Scientist: The target is a protein-tyrosine-phosphatase from Arcicella: MFSFFQKKRDKNNPLFSNIHTDVHSHLIPGVDDGSPDMETSLQFLKALNNLGFKKIITTPHVMTDFYPNTSKDLIEKYNTLKERLVLENIDIDLQLGAEYFLDENFEHLIKNDDLLTFGDNHILIEMSFIEPYRELHQVLFNLISKGYKPILAHPERYPYFVNKLNKLDNIKDMGCAFQVNVLSLTNYYGKVVNKLAMQLFANNMVEFIGTDLHHNRHLSAIQNFPANMQKLVEKTKNLNNTL

The starting nanobody, numbered sequentially along its chain, is: QVQLVESGGGPVEAGGSLRLSCAASGRILGRPLFAWFRQAPGKEREFLSVLEWGSRSTSIADSVKGRFTMSRDPAKITVYLQMNGLKPEDTAVYYCAAMGADNYFGYRSPEGYDDWGQGTQVTVSS

The two are predicted to dock like this:
Amino acid sequence: MFSFFQKKRDKNNPLFSNIHTDVHSHLIPGVDDGSPDMETSLQFLKALNNLGFKKIITTPHVMTDFYPNTSKDLIEKYNTLKERLVLENIDIDLQLGAEYFLDENFEHLIKNDDLLTFGDNHILIEMSFIEPYRELHQVLFNLISKGYKPILAHPERYPYFVNKLNKLDNIKDMGCAFQVNVLSLTNYYGKVVNKLAMQLFANNMVEFIGTDLHHNRHLSAIQNFPANMQKLVEKTKNLNNTL
Amino acid sequence: QVQLVESGGGPVEAGGSLRLSCAASGRILGRPLFAWFRQAPGKEREFLSVLEWGSRSTSIADSVKGRFTMSRDPAKITVYLQMNGLKPEDTAVYYCAAMGADNYFGYRSPEGYDDWGQGTQVTVSS
Repeated sequence: MFSFFQKKRDKNNPLFSNIHTDVHSHLIPGVDDGSPDMETSLQFLKALNNLGFKKIITTPHVMTDFYPNTSKDLIEKYNTLKERLVLENIDIDLQLGAEYFLDENFEHLIKNDDLLTFGDNHILIEMSFIEPYRELHQVLFNLISKGYKPILAHPERYPYFVNKLNKLDNIKDMGCAFQVNVLSLTNYYGKVVNKLAMQLFANNMVEFIGTDLHHNRHLSAIQNFPANMQKLVEKTKNLNNTL
Repeated sequence: QVQLVESGGGPVEAGGSLRLSCAASGRILGRPLFAWFRQAPGKEREFLSVLEWGSRSTSIADSVKGRFTMSRDPAKITVYLQMNGLKPEDTAVYYCAAMGADNYFGYRSPEGYDDWGQGTQVTVSS
């Protein structure tokens, strides 16, 4: 039962203290498939802080018809969550972005400059699990032309990129950064996702690492993140601390 | 937990059409993918189609391409399978299934699906 045993964790260094900033999580209560309520959000934030994160950029879904969140509504709910952090004496820097699904409405949001950005004008985008967005290159061009810095979420999780590293390389050549999920460095999402994640690291294609935390099963797996993968993450020249 | 209830099955003559419905309820926010499978007597469950709720993107199995299409109605929280040109070989129990975002991205395999309906029988007479 080789997979049953994990390498020992370095007790003198909280798991993610060297990364400092988590980017990509779903902690705004009740707006998507992440945290369902305020108490769960606070529990997750306390747990992330205990893992060594000092800054959290939470990125609720924005997707036509399924997660029809507006910037105004997200900001209001984010402010309510921040007030509770103060009342609970939780010492964490919480920031708000969004995870934008690429669709026609997103193209409208670009035109109107109605985008929740983080860090140095970064924006997190995602695509369908079934097929890439047909106008991906035009969307990237439009974003970059307006001074946005696009980040493609979890490229290792799209089946259509398996054995297509050249397509991912083309996306990076257009100026898009990549965010890989920490659990993709384990078997949580399966061996195929793990293999592609490892290929992205081996080819120096990863700028950001994020938890993509939605629920307790994610949190449990993150808390048990293997020590050898912790060392890999610490050695990777990621840009998380610039956010 | 998502609950799925199929309807619209029944007997049909070869060459005919049926539309299956799958009404979803419960925590659908955690289920981006919905699929149709079928199981003929003595056979394993066969993937037919998948729909990504948010994007409306679909993928259809080669065996039914051109005859079957999948769609949704967001107001009724329902997915549909339109089946045209039915053949006796299409006789099976048809299942609706839903998959969460965590699951292995092999959406063509039944093992990745978290929730299943009870199934609806389609019987195509020659």

Colleague: All structures and binding outcomes here are computed predictions; none is measured.

Scientist: Binder L33, in CDR1, only grazes target I130. What does L33A do to binding?

Colleague: It weakens predicted binding, so the starting design remains the parent. A33 has no lasting contact, and two backbone hydrogen bonds disappear: binder L29 to target Y67, and binder A101 to target R157. Leucine's bulk may help position both loops.

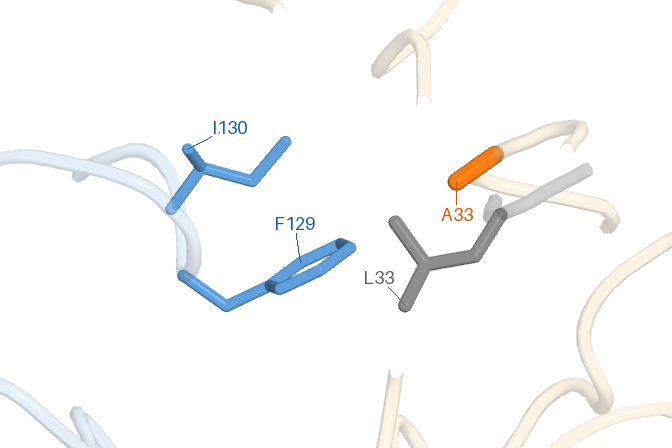
L33A beside target F129 and I130, with the old side chain gray, the new one orange and target residues blue. The close-ups each come from a single predicted structure, whose polar contacts are dashed; some don't hold up in repeat predictions, and the text doesn't count them.

Scientist: Binder L29 lies against target Y67 and hydrogen-bonds to it, while binder L33 and L51 brush target I130. Does combining L29M, L33P and L51F compromise recognition?

Colleague: Yes, predicted recognition is severely compromised. No reliable pose emerges, so contacts cannot explain it. Proline might distort CDR1, but no replacement is isolated.

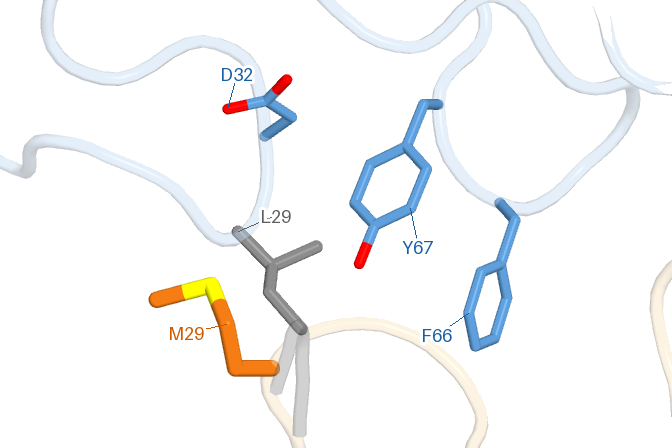
L29M with target D32, F66 and Y67.

Scientist: In CDR2, R56 forms a salt bridge with target D65; in CDR3, Y107 skims target F129. If we make R56G and Y107E, do we lose affinity?

Colleague: No, predicted affinity is about the same, and the parent stays. Neither new residue holds a contact, and binder R72 also loses its bridge to D65. Binder E52 and A101 now meet target F101 and F129, respectively, which may compensate.

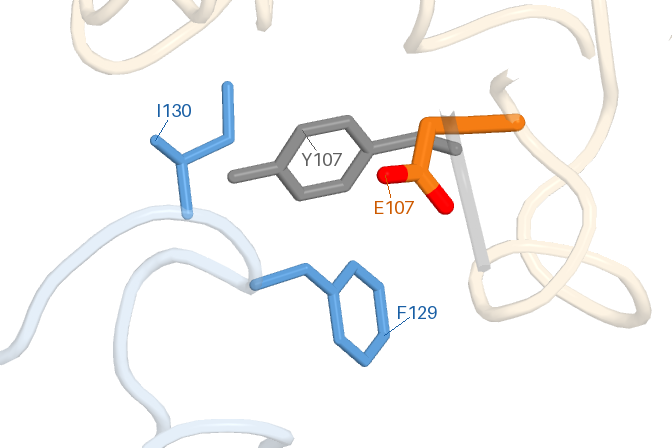
Y107E with target F129 and I130.

Scientist: In CDR2, E52 hydrogen-bonds to target S128 and the F129 backbone. Binder S57 touches target I130 and hydrogen-bonds to E131. Evaluate the effect of E52Y with S57Y on affinity.

Colleague: Predicted affinity decreases. Y52 spreads across target M63, F101 and S128 through I130, while Y57 meets target E131 and R134. The old hydrogen bonds are gone, and aromatic packing apparently fails to repay their loss.

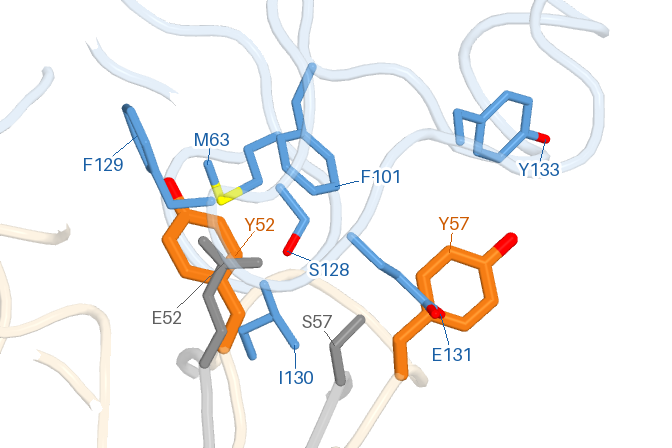
E52Y and S57Y with target M63, F101 and S128 through E131.

Scientist: Binder I28, L33 and Y107 lightly touch target F66, I130 and F129, respectively. What do I28Y, L33H and Y107F do to binding?

Colleague: They weaken modelled binding. H33 settles against target F129 and I130, but Y28 and F107 find no stable partner. Binder L29 loses both its packing and its hydrogen bond with target Y67, suggesting that CDR1 sits less well.

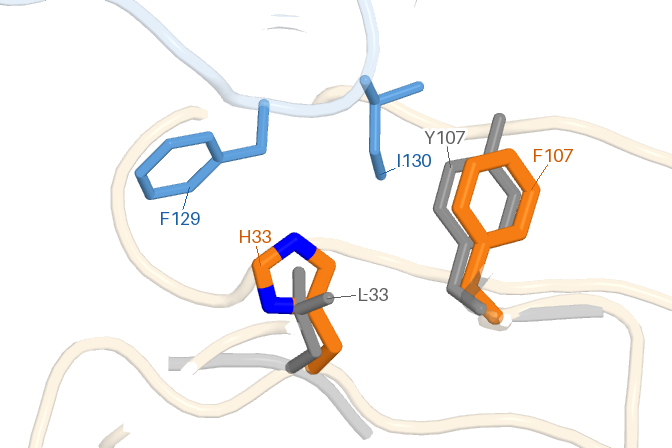
L33H and Y107F with target F129 and I130.

Scientist: In CDR3, D102 hydrogen-bonds to target Y188, H215 and H218, and binder F105 nestles among target Y158, P159, V162, V192 and V193. Binder R31 grazes target F66. Do R31P, D102V and F105L compromise recognition?

Colleague: Yes, predicted recognition suffers greatly. V102 merely rests on target H215, L105 touches target Y189 instead of the hydrophobic patch, and P31 makes only glancing contacts. Binder L29 also leaves target Y67. Losing a polar network and aromatic packing together probably matters, though their costs cannot be separated.

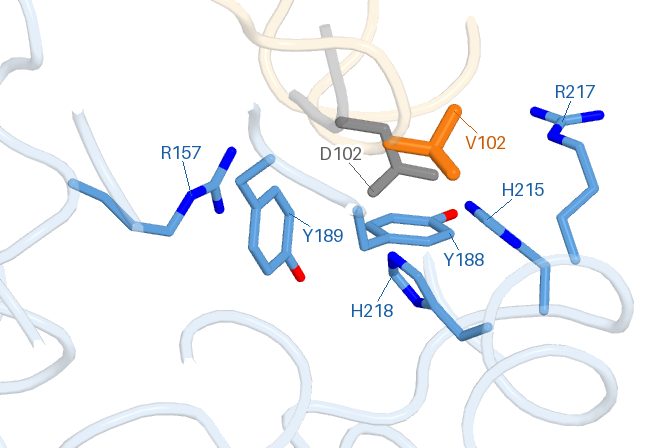
D102V with target Y188, H215, R217 and H218.

Scientist: Binder S55 rests on target F101, binder T58 brushes target I130, and binder D102 has that polar network. If we make S55T, T58E and D102R, do we lose affinity?

Colleague: Yes, computed affinity falls. R102 lies against target Y188 and bonds to its backbone, but misses both histidines. T55 adds target M63, and E58 remains peripheral. Binder R31 gains contacts, including a salt bridge to target E126, while binder L29 and R72 release target Y67 and D65. A long, positive arginine probably fits poorly where a short acid bonds to histidines.

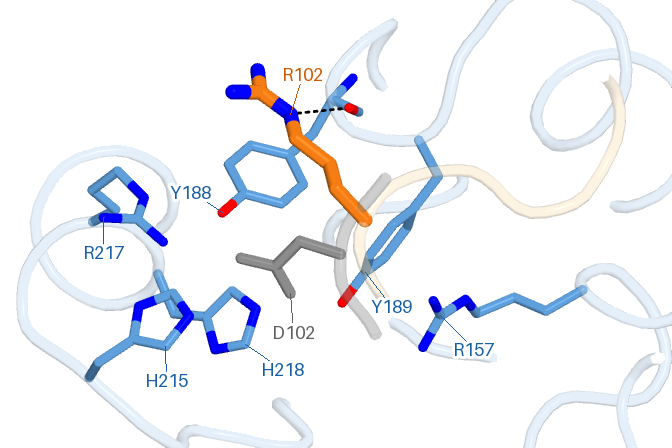
D102R with target Y188, H215, R217 and H218.

Scientist: In CDR2, W53 and S55 lie against target F66 and F101, and binder R56 pairs with target D65. Evaluate the effect of W53D, S55D and R56N on affinity.

Colleague: Affinity is predicted to decrease. D53 scarcely reaches F66, D55 still meets F101, and N56 has no steady partner. Binder R31 gains packing, but binder L29 and R72 again release target Y67 and D65. Two added acids probably suit this aromatic surface poorly, especially near an acidic target residue.

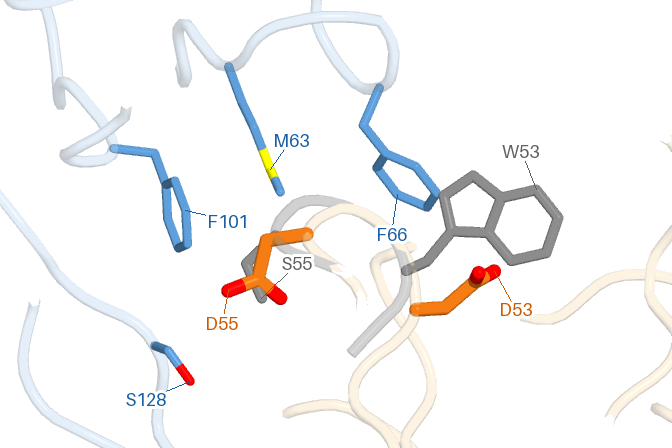
S55D and W53D with target M63, F66, F101 and S128.

Scientist: In CDR3, Y104 has no persistent contact and Y107 skims target F129. Do Y104R and Y107W compromise recognition?

Colleague: No, predicted recognition is essentially unaffected, and the parent stays. R104 meets target Y189 but approaches the positive target R157, while W107 only grazes target F129 and P159. Binder L33 and E52 gain packing, so repulsion may be offsetting small benefits.

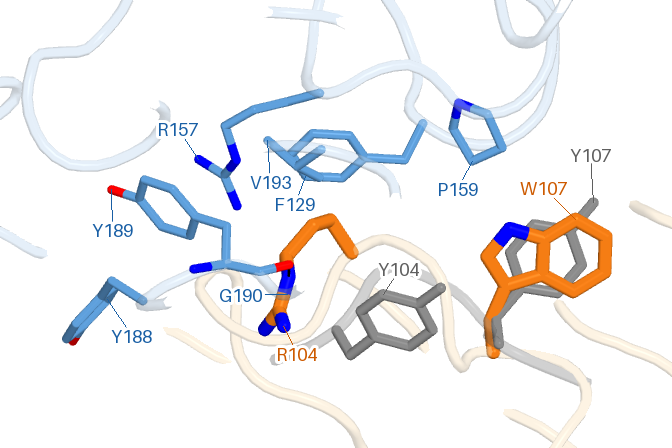
Y104R and Y107W with target F129, R157, P159 and Y189, the old binder overlaid on the new pose.

Scientist: Binder L29 holds target Y67, binder E52 bonds to target S128 and F129, and binder S57 bonds to target E131. If we make L29S, E52Q and S57G, do we lose affinity?

Colleague: No, modelled affinity is kept, though the variant is not carried forward. Q52 preserves glutamate's hydrogen bonds, while S29 and G57 make backbone hydrogen bonds with Y67 and E131. Elsewhere, binder R72 loses its salt bridge and binder R56 gains one with target E104. Hydrogen bonding seems more important than charge at position 52.

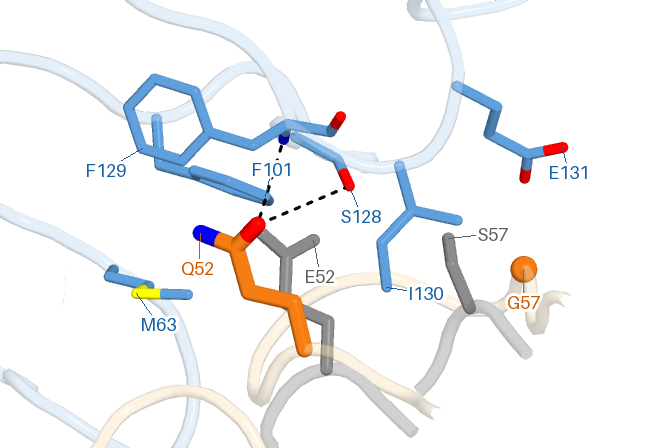
E52Q and S57G with target S128, F129, I130 and E131.

Scientist: The parent's Y104 still lacks a steady partner. What does Y104M alone do to binding?

Colleague: It strengthens predicted binding, and this variant becomes the parent. M104 lies against target F129. A flexible, nonpolar methionine can probably adapt to that ring in a way the stiffer tyrosine cannot, without introducing arginine's charge.

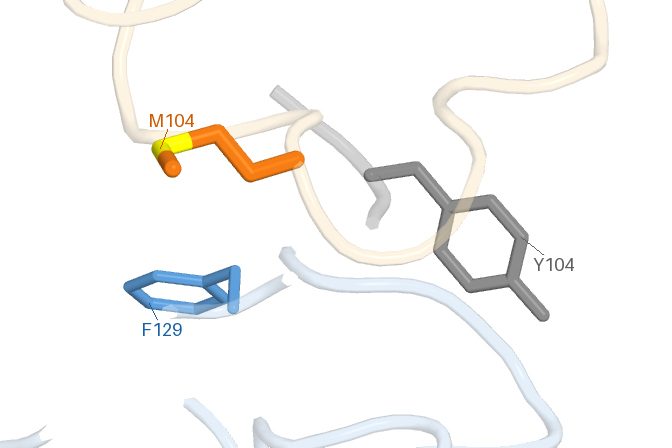
Y104M with target F129, the old binder overlaid on the new pose.

Scientist: Binder M104 now touches target F129, binder S57 meets target I130 and E131, and binder R108 has no stable contact. Do S57R, M104R and R108L compromise recognition?

Colleague: Yes, predicted recognition is compromised. R57 gains a salt bridge with E131, but R104 abandons F129 for the target Y188 backbone, and L108 stays unengaged. Binder F105 loses its packing with target R157, Y158 and P159. The disturbance in CDR3 plausibly outweighs the new bridge.

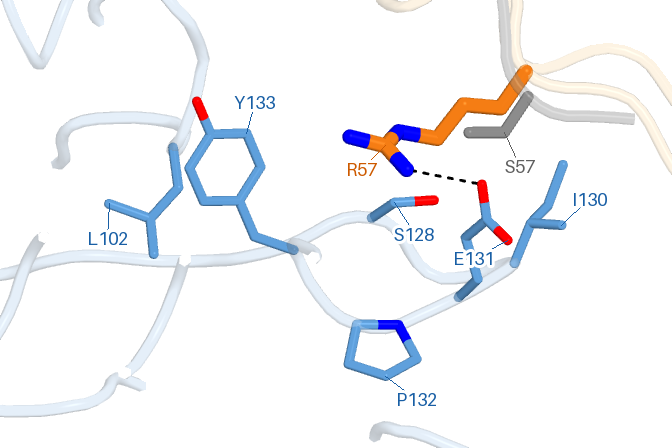
S57R with target S128, I130 and E131.

Scientist: Back in CDR1, L29 holds target Y67 and L33 just reaches target I130. If we make L29I and L33M, do we lose affinity?

Colleague: No, we gain predicted affinity, and both replacements join M104 in the parent. I29 retains the packing and backbone hydrogen bond with Y67 and adds target D32. M33 makes fuller contact with I130. These conservative hydrophobic changes seem to improve the fit, though either could supply the benefit.

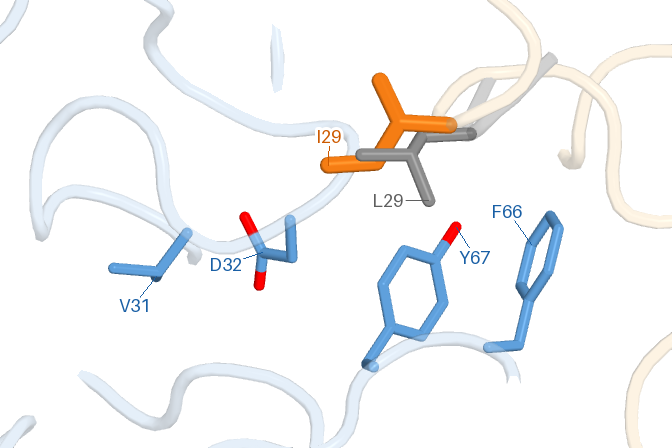
L29I with target V31, D32, F66 and Y67.

Scientist: Binder S57 touches target I130 and hydrogen-bonds to E131; M99 and G106 in CDR3 have no lasting contacts. Evaluate the effect of S57K, M99L and G106Y on affinity.

Colleague: Computed affinity increases, and all three enter the parent. K57 lies along target S128 and I130 and forms a salt bridge with E131. Y106 rests on target G190 and hydrogen-bonds to the backbone of target Y189 and V192. L99 remains unengaged. Charge pairing and the extended CDR3 footprint may both help, but neither is isolated.

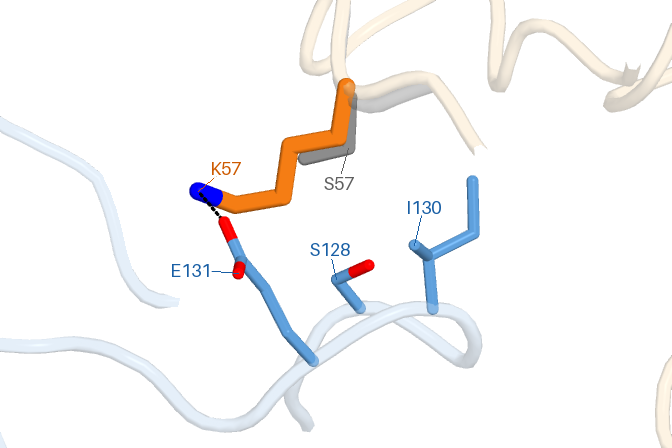
S57K with target S128, I130 and E131.

Scientist: Binder D102 now has a salt bridge to target R217 alongside its hydrogen bonds. Binder G30 and T58 graze target D33 and I130. What do G30R, T58M and D102L do to binding?

Colleague: They weaken predicted binding sharply. L102 touches target Y188 and Y189 but cannot reproduce the polar network. R30 and M58 remain marginal, and binder I29 loses target D32. Removing aspartate is the likeliest cause, consistent with the valine and arginine variants, although each includes other replacements.

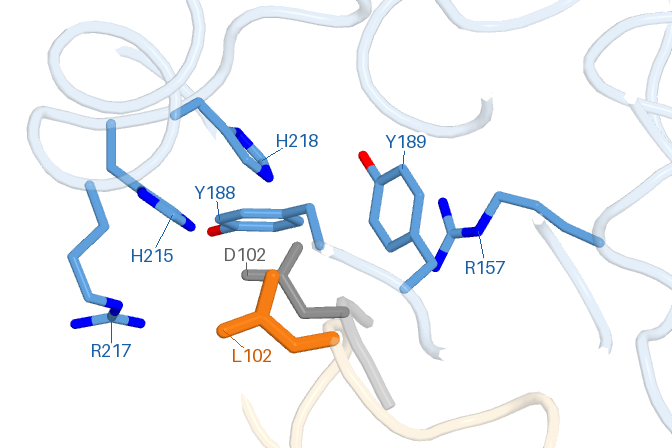
D102L with target Y188, Y189, H215, R217 and H218.

Scientist: In CDR2, G54 lightly touches target M63, T64 and F66. Does G54A compromise recognition?

Colleague: No, modelled recognition is about the same, so the parent keeps glycine. A54 fits against M63 and F66, but binder I29 loses target D32 and binder D102 loses its hydrogen bond to target H215. The gains and losses may cancel.

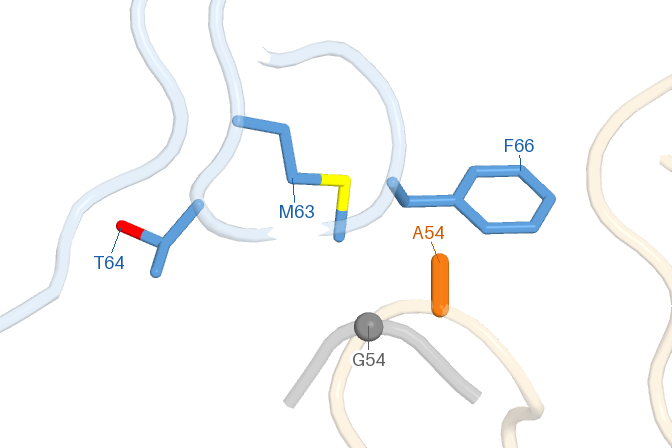
G54A with target M63, T64 and F66.

Scientist: Which design is best overall?

Colleague: The one carrying L29I, L33M, S57K, M99L, Y104M and G106Y. It has a confidently modelled interface and is predicted to bind far better than the start: QVQLVESGGGPVEAGGSLRLSCAASGRIIGRPMFAWFRQAPGKEREFLSVLEWGSRKTSIADSVKGRFTMSRDPAKITVYLQMNGLKPEDTAVYYCAALGADNMFYYRSPEGYDDWGQGTQVTVSS

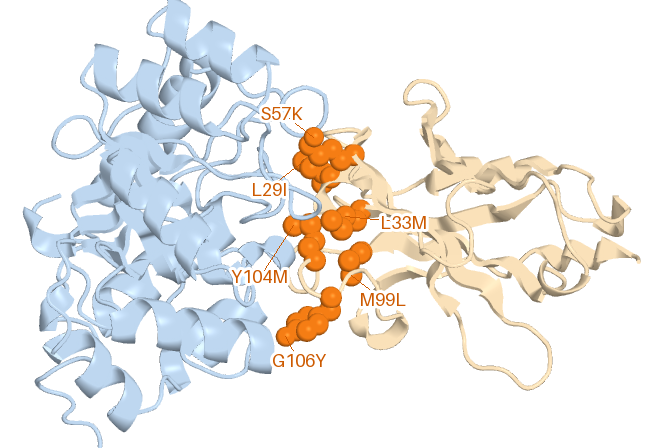
The final complex, with the target pale blue, the binder pale orange and side chains that differ from the start as orange spheres.

Scientist: What does this target want from a binder?

Colleague: In CDR3, the predictions favor aspartate at 102 for target Y188, H215, R217 and H218, and phenylalanine at 105 for the hydrophobic patch around target P159 and V192. Beside them, they favor a flexible, nonpolar methionine at 104 against target F129, and tyrosine at 106 to reach the target backbone.

In CDR1, they favor isoleucine at 29, keeping the backbone hydrogen bond with target Y67, and methionine at 33 against target I130. In CDR2, they favor hydrogen-bonding glutamate or glutamine at 52, tryptophan at 53 against target F66, and lysine at 57 for target E131. The salt bridges to target D65 appear dispensable.

The predictions argue against shrinking binder position 33 to alanine. On the less certain evidence of combined replacements, they also disfavor removing binder D102 or F105, placing proline or histidine at 33, putting tyrosines at 52 and 57, and presenting acids to target F66 and F101.